Side-chain swaps in a minibinder against a Fictibacillus kinase

The target was a kinase from Fictibacillus, possibly a single domain of it: MTEHKKLVLASYKTGQYIGEAEDERNQMVLFKVLAVVSHPWQGDLHNPKQADVPFFQERRALSYGERTWVPIHTIKEYGEKPPEYKESLRTALSNYINKLKEDNSDWAKRSLECLYQLEKDYKFD

The starting design was a 67-residue minibinder: GPSEEEEDRLLELAVQFFNRVYKEMEENGASEEALARFEFFFLDLLDRYFKGDITLEEFIRRFLKLI

Predicted starting complex, target first:
């Protein structure tokens, strides 16, 4: 009962998350998502900042309680109580949308289209 | 082909190498974008390997092209 799972801040596929470090193997940590800090980038990362690509990837944030392996050097200790997941996701998405609204590039416009669709898919209301 | 123990060791070495390169990139002042893209491509390959879409050999071959 007294085993304390360590809270960590981790990057995963351009998103940033707060979660629990549950295991360590092969220089990776098994990470369980509790909250979102920054929303994943949209589009084709092989062609960064380009709108005219064969497939402009829509990319969801990791879900609450989702587990994934992350390399140990990409994590940091987190010393606070995590925010509530749905609120954290809403905030991270809103911040990224607002940032992209200031960018008039075609890439930013396509990214916003992805994020507005994700906003509907996440069903905040 | 390689035993389960050999594959596990090769995977560990690949992750160790990723961690070393990532750390060197940070220390050399790589941008947040460069770090995020490098991590993304490594993790995408790792997912494909875990799902069985590519072999460990193909994973290593593609990872070495990232560096």
């Amino acid at each position: 009962m007294t085993e304390h799972k360590k809270l960590v801040l981790a990057s995963y596929k351009t998103g940033q998350y707060i979660g629990e470090a549950e295991d360590e193997r092969n220089q990776m940590v098994l990470f369980k998502v509790l909250a979102v800090v920054s929303h994943p980038w949209q589009g084709d990362l092989h062609n960064p900042k380009q709108a005219d690509v064969p497939f402009f990837q829509e990319r969801r944030a990791l879900s609450y309680g989702e587990r994934t392996w992350v390399p140990i050097h990409t994590i940091k200790e987190y010393g606070e109580k995590p925010p509530e997941y749905k609120e954290s996701l809403r905030t991270a998405l809103s911040n990224y949308i607002n940032k992209l609204k200031e960018d008039n590039s075609d890439w930013a416009k396509r990214s916003l289209e992805c994020l507005y669709q994700l906003e509907k898919d996440y069903k905040f209301d | 082909g390689p035993s389960e123990e050999e594959e596990d060791r090769l995977l560990e070495l690949a992750v160790q190498f990723f961690n070393r390169v990532y750390k060197e990139m940070e220390e050399n002042g790589a941008s947040e974008e460069a770090l995020a893209r490098f991590e993304f491509f490594f993790l995408d390959l790792l997912d494909r390997y875990f799902k069985g879409d590519i072999t460990l050999e193909e994973f290593i071959r593609r990872f070495l092209k990232l560096i």

All structures and binding outcomes here were predicted by computation, and none was measured in an assay.

1. R37K + F40Y + F42V ranked about level with the starting design, which remained the baseline. On the binder's second helix, Lys37 lost the arginine's hydrogen bond to the backbone of target Leu45. Tyr40 stayed against target Lys13 and Leu45, trading Thr14 and Arg59 for His46, while Val42 fell short of target Pro71. Either these contacts were dispensable or the swaps offset one another.

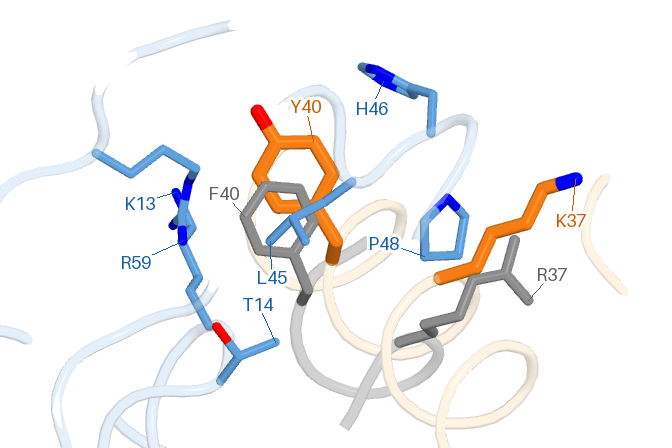
F40Y and R37K near target Lys13, Leu45, His46 and Pro48, with old side chains gray, new ones orange and target residues blue. These views use one predicted model apiece and draw its polar contacts as dashes; only those that persist from model to model count as bonds in the text.

2. F40R alone ranked far lower. The binder's Phe40 had lain among the target's loop residues Lys13, Thr14, Leu45 and Arg59. Arginine still reached Lys13 and Leu45, but brought its positive charge close to those of Lys13 and Arg59. Repulsion, together with the loss of the ring, probably explained the drop.

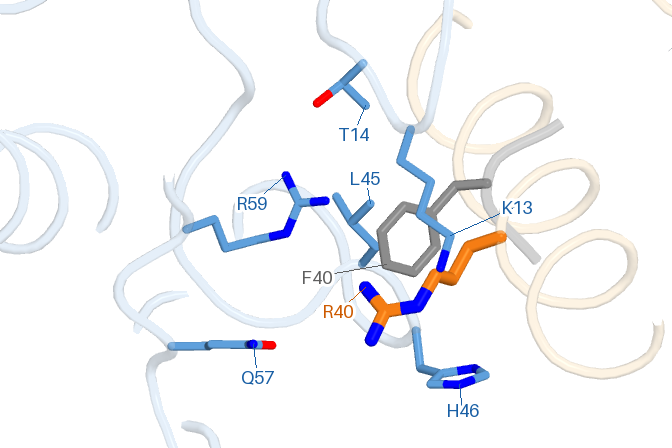
F40R with target Lys13, Thr14, Leu45 and Arg59.

3. F40H came out behind in the prediction. The binder's histidine touched target Leu45 and His46 but let go of Lys13, Thr14 and Arg59. Since tyrosine had been tolerated alongside other swaps, the site seemed to prefer a larger, more hydrophobic ring that could lie against the lysine's aliphatic stem.

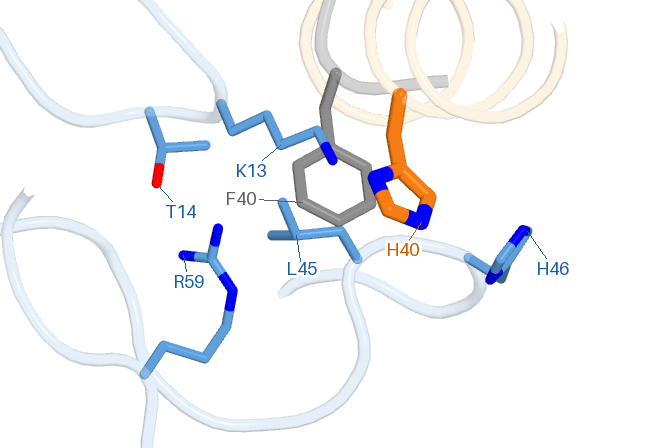
F40H with target Lys13, Leu45, His46 and Arg59.

4. With F42D, the design ranked far lower, and no reliable binding arrangement emerged. The binder's Phe42 had rested on target Pro71. Variant 1 had given up that contact at no net cost, so the likelier trouble was the aspartate itself, whose charge would be costly to bury in a nonpolar setting.

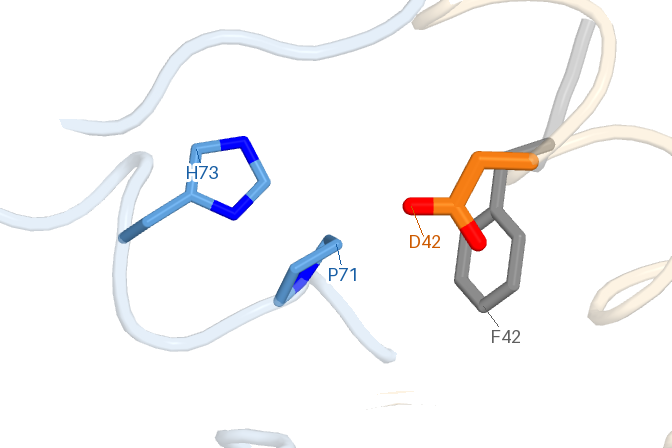
F42D beside target Pro71 and His73.

5. D8F + F40A + L43K fell far behind in the prediction and could not be placed on the target with confidence. In the baseline, binder Asp8 on the first helix had formed a salt bridge with target Arg25 and a hydrogen bond with Asn26, while Leu43 had nestled against target Tyr12, Lys13 and Pro71. The variant removed that acid, stripped the ring from position 40 and put a positive charge where it could repel target Lys13. Any of these could have contributed.

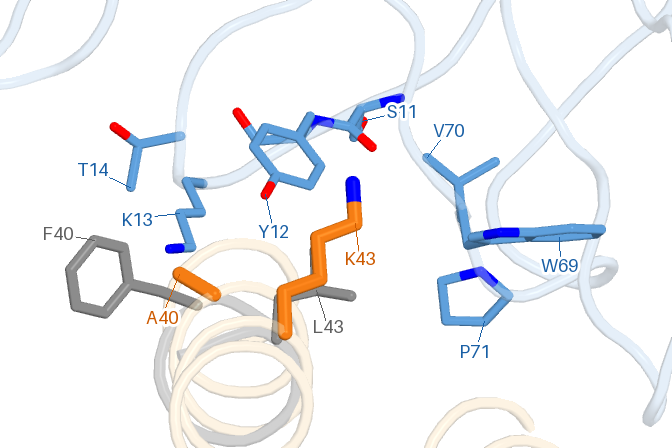
L43K and F40A, laid onto the baseline's pose, near target Tyr12, Lys13, Thr14 and Pro71.

6. L43F ranked lower. The new ring kept the leucine's contacts with target Tyr12, Lys13 and Pro71 and added Val70. On the first helix, however, binder Asp8 and Asn19 lost hydrogen bonds to target Asn26 and the Gln27 backbone, with Asn19 bonding to His73 instead. The extra bulk may have nudged the binder out of position, though similar shifts had been harmless in variant 1.

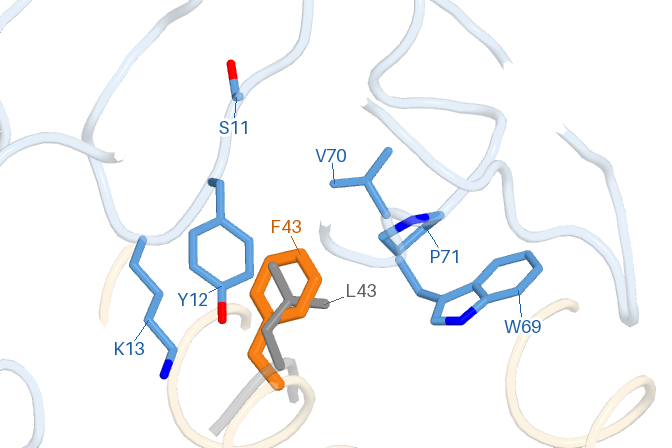
L43F among target Tyr12, Lys13, Val70 and Pro71.

7. D47Q also finished behind the baseline in the prediction. The binder's Asp47, on the second helix, had hydrogen-bonded to target Tyr12 and formed a salt bridge with Lys13. Glutamine hydrogen-bonded to both, but a neutral amide cannot make an ion pair, which suggested that the negative charge mattered.

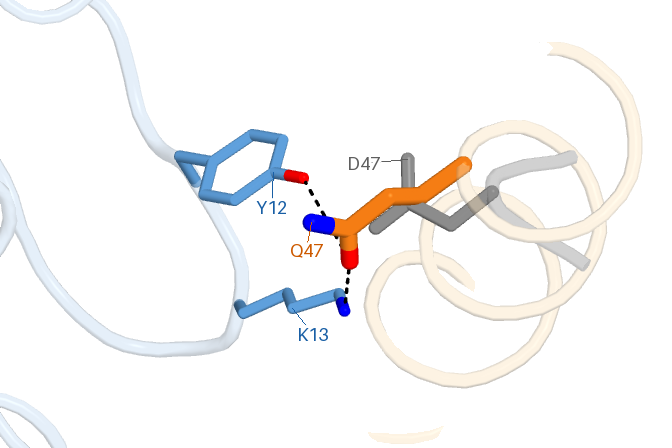
D47Q facing target Tyr12 and Lys13.

8. R37F + F41Y + L43M ranked lower. Binder Phe37 lay against target Leu45 and Pro48 without the arginine's backbone hydrogen bond. Tyr41 kept target His46 but lost Leu45, and Met43 exchanged target Tyr12 for Met28. Binder Asp44 also lost its salt bridge to target Lys13, bonding to His46 instead. The lost polar contacts may have outweighed the new packing, but no single swap could be blamed.

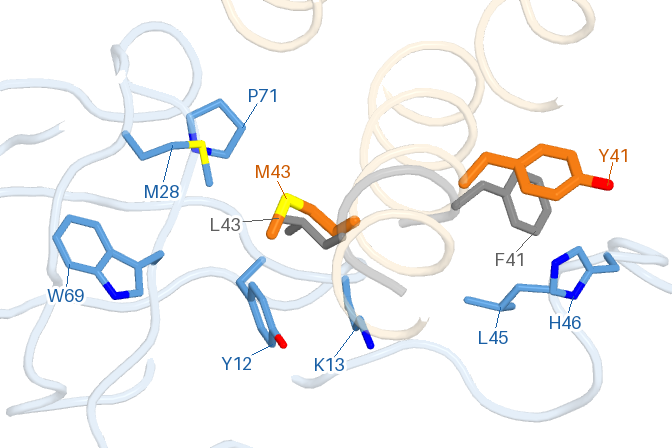
L43M and F41Y with target Tyr12, Lys13, Met28, Leu45, His46 and Pro71.

9. D44E came out ahead in the prediction and became the baseline. Like the aspartate, the binder's glutamate formed a salt bridge with target Lys13, but it also lay against the lysine. The extra methylene plausibly added packing without sacrificing charge. Elsewhere, binder Tyr22 gained contact with target His73, and binder Glu39 with target Thr74.

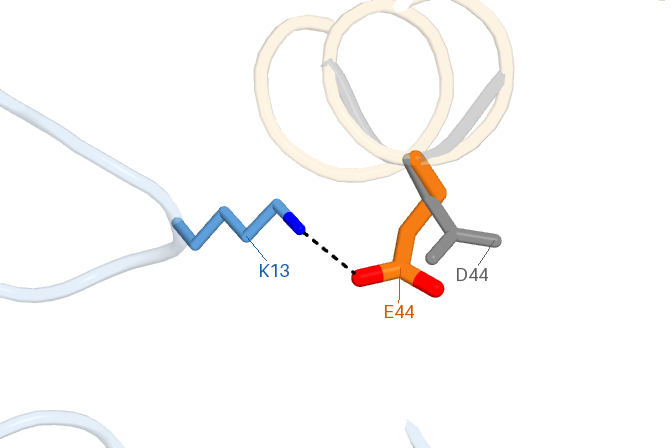
D44E beside target Lys13.

10. D8E + L11F + F50W ranked higher, and all three swaps were carried forward. Binder Leu11 had only grazed target Asn26, whereas Phe11 settled against Asn26 and Met28. On the second helix, Trp50 kept the phenylalanine's contact with target Trp69 and extended to Met28, which binder Leu46 now touched too. Glu8 lost the salt bridge to target Arg25 in this model and merely brushed Asn26. Better burial of the hydrophobic methionine was an attractive explanation, although the swaps were not tested separately.

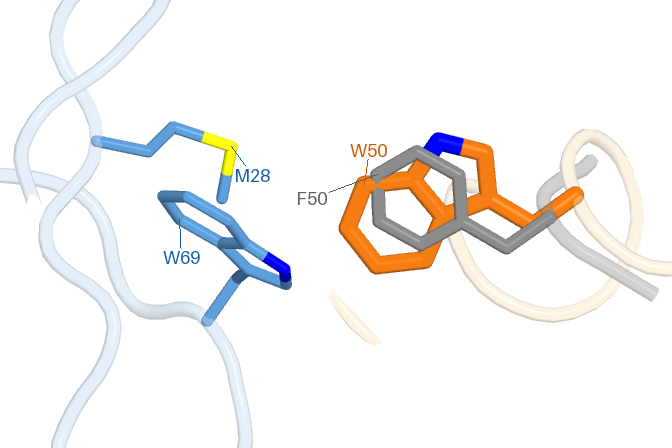
F50W with target Met28 and Trp69.

11. V15L + Q16V + Y22L, all on the first helix, ranked far lower. Binder Leu15 kept target Met28 but shifted from Gln27 to Asn26, a contact that binder Phe11 lost. Val16 still touched target Gln27. Leu22 reached only target His73, where the tyrosine had also covered Thr74, and binder Phe18 lost Thr74 as well. Crowding near Phe11 and the uncovering of Thr74 were both possible causes.

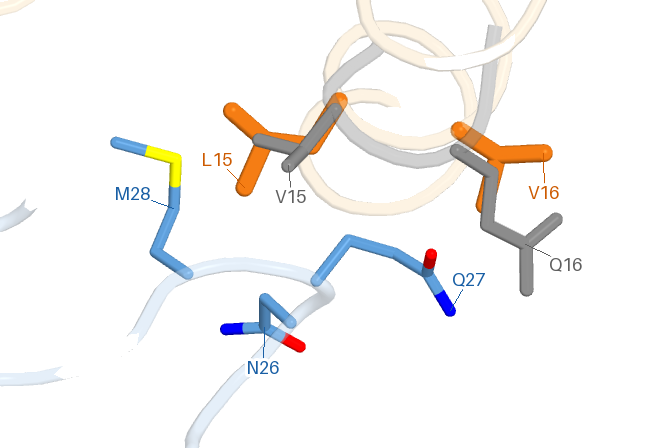
V15L and Q16V with target Asn26, Gln27 and Met28.

12. F18A + K23E + E39M came out far behind in the prediction, with no dependable model of the complex. Binder Phe18 had covered target Pro71 and Thr74, Lys23 had just brushed target His73, and Glu39 had touched target Ser11 and hydrogen-bonded to Thr74. Cutting the ring back to a methyl group could have left a cavity, but the other swaps may have shared the cost.

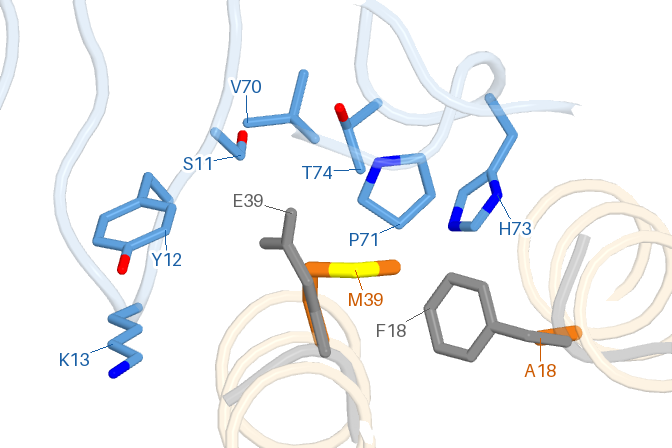
E39M and F18A near target Ser11, Pro71, His73 and Thr74.

13. E39N ranked higher and joined the baseline. In place of the glutamate's contacts with target Ser11 and Thr74, the binder's asparagine hydrogen-bonded to the backbone of Ser11 and Lys13 and lay against Lys13. A short amide can both donate and accept hydrogen bonds, which probably suited this stretch of main chain. On the first helix, binder Asn19 gained contact with target Pro71 and a hydrogen bond to the Ile72 backbone, and binder Lys23 closed in on target His73.

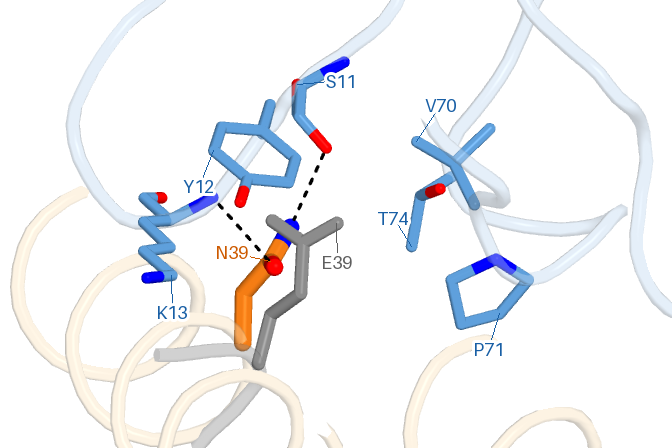
E39N with target Ser11, Tyr12, Lys13 and Thr74.

14. For F18L + F41E + L46F, the ranking was far lower. Binder Leu18 made no lasting contact with the target, leaving Pro71 and Thr74 without their ring. Glu41 hydrogen-bonded to target His46 but gave up the phenylalanine's packing against Leu45 and His46. Phe46 added target Trp69 to its contact with Met28, while binder Phe11 lost Met28. The removal of aromatic surface at 18 and 41 was a plausible cause, though not an isolated one.

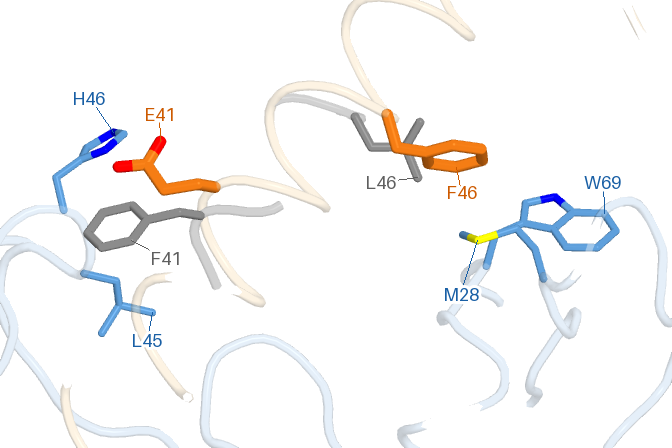
F41E and L46F with target Met28, Leu45, His46 and Trp69.

15. V15A + Q16K + L46V came out roughly even in the prediction and was not kept. Binder Ala15 retained target Met28 but lost Gln27, which Lys16 touched much as the glutamine had. Val46 no longer reached target Met28, and binder Phe11 and Trp50 slipped off it too. The contacts did not explain the unchanged rank, which cast doubt on Met28 burial as the whole reason for variant 10's gain.

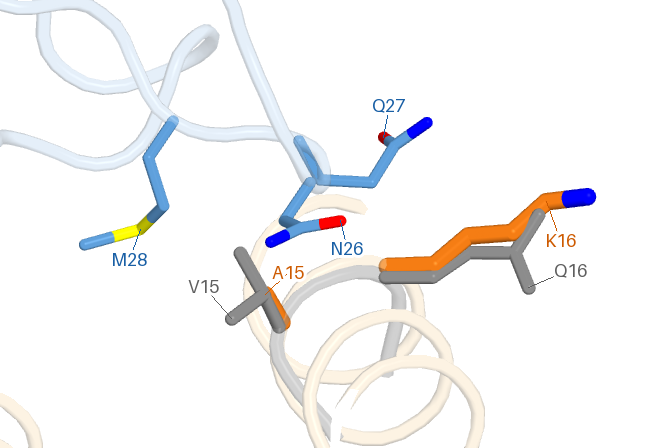
V15A and Q16K beside target Asn26, Gln27 and Met28.

16. E12N + Y22K + F40D ranked far lower, and its position on the target was left unresolved. Binder Glu12 had touched target Asn26, and Tyr22 had lain across target His73 and Thr74. An aspartate at 40 might have complemented target Lys13 and Arg59, but could not supply the ring's nonpolar surface. The result fitted a need for that ring, although Tyr22 was lost at the same time.

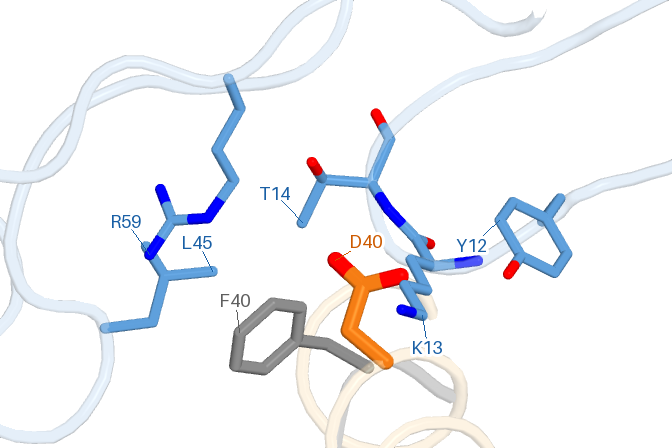
F40D, laid onto the baseline's pose, among target Lys13, Thr14, Leu45 and Arg59.

17. Q16Y + N19Q + L46F landed far behind in the prediction. Binder Tyr16 only skimmed target Gln27. Asn19 had bridged the backbones of target Gln27, Ile72 and His73; Gln19 kept the bonds to Ile72 and His73 but met Gln27 through its side chain. Binder Tyr22 and Lys23 lost target His73, so the longer amide may have held the helix away. Phe46 again reached target Met28 and Trp69 and, having also been in variant 14, was another suspect.

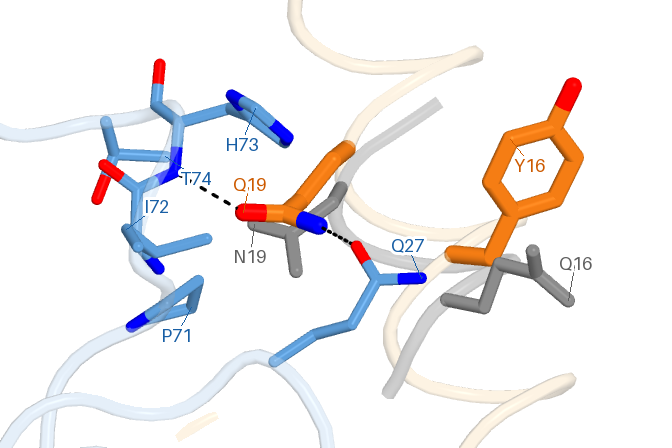
N19Q and Q16Y with target Gln27, Pro71, Ile72 and His73.

18. E12D left the ranking essentially unchanged, and the baseline kept its glutamate. The shorter binder residue traded contact with target Asn26 for hydrogen bonds to Gln27, while the backbone of binder Asn19 lost its bond to target His73. Either acid seemed to suit this polar loop.

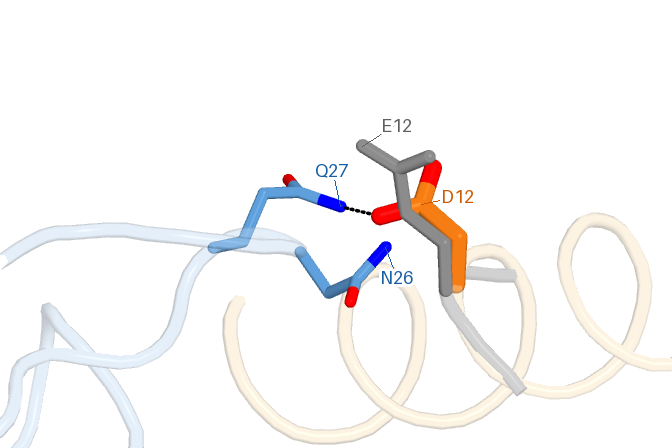
D12 from the E12D swap, beside target Asn26 and Gln27.

19. Y22Q ranked lower. The binder's glutamine touched target His73 but, unlike the tyrosine, not Thr74. Nearby, binder Asn19 lost its contact with target Pro71 and its hydrogen bond to the Ile72 backbone. The broad ring probably both covered the target's short helix and steadied Asn19, consistent with the setbacks in variants 11 and 16.

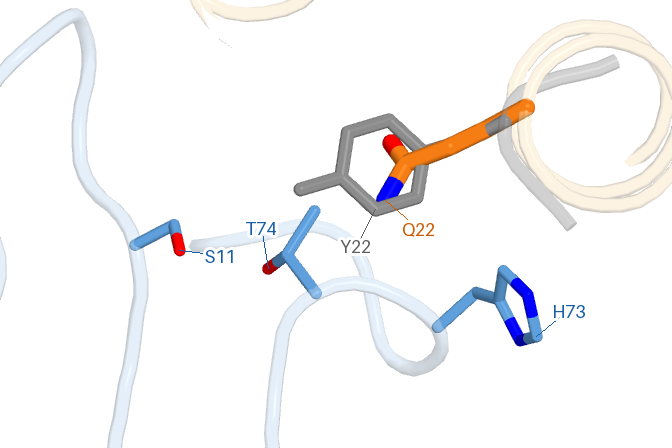
Y22Q with target Ser11, His73 and Thr74.

The best design was variant 13, carrying D8E + L11F + E39N + D44E + F50W. It ranked far higher than the start, with a confidently predicted interface in which binder Glu8 did form the salt bridge to target Arg25 and the hydrogen bond to Asn26.

Its sequence was: GPSEEEEERLFELAVQFFNRVYKEMEENGASEEALARFNFFFLELLDRYWKGDITLEEFIRRFLKLI

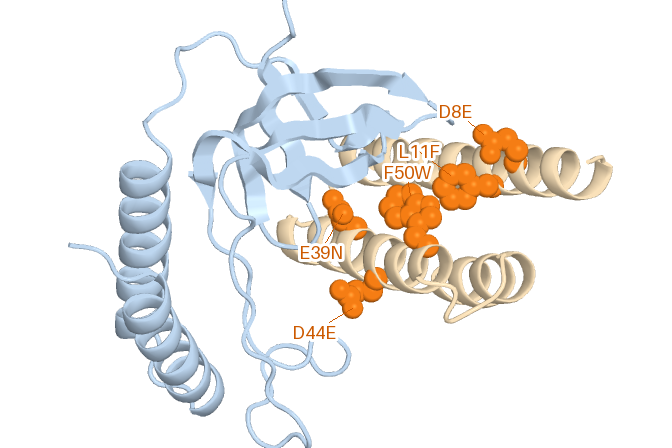
The whole final complex, with the target pale blue, the binder pale orange and side chains that differ from the start as orange spheres.

Taken together, the predictions favored a binder that surrounded target Lys13 with both nonpolar surface and negative charge. On the second helix, that meant a large hydrophobic ring at 40, leucine at 43, glutamate at 44 and aspartate at 47, with asparagine at 39 bonding to the target's backbone. On the first helix they favored tyrosine at 22 against target His73 and Thr74. Less certainly, because the swaps came in groups, they favored phenylalanine at 18 over target Pro71, asparagine at 19, and the aromatics at 11 and 50 around target Met28.

The predictions disfavored a positive charge or histidine at binder position 40, an acid at 42, a bulkier ring at 43, a neutral amide at 47 and loss of the ring at 22. Larger residues at 15, 19 and 46 appeared only in combinations that ranked far lower, so they warranted caution. Position 12 accepted either acid, and smaller residues at 15, 42 and 46 were tolerated in combination.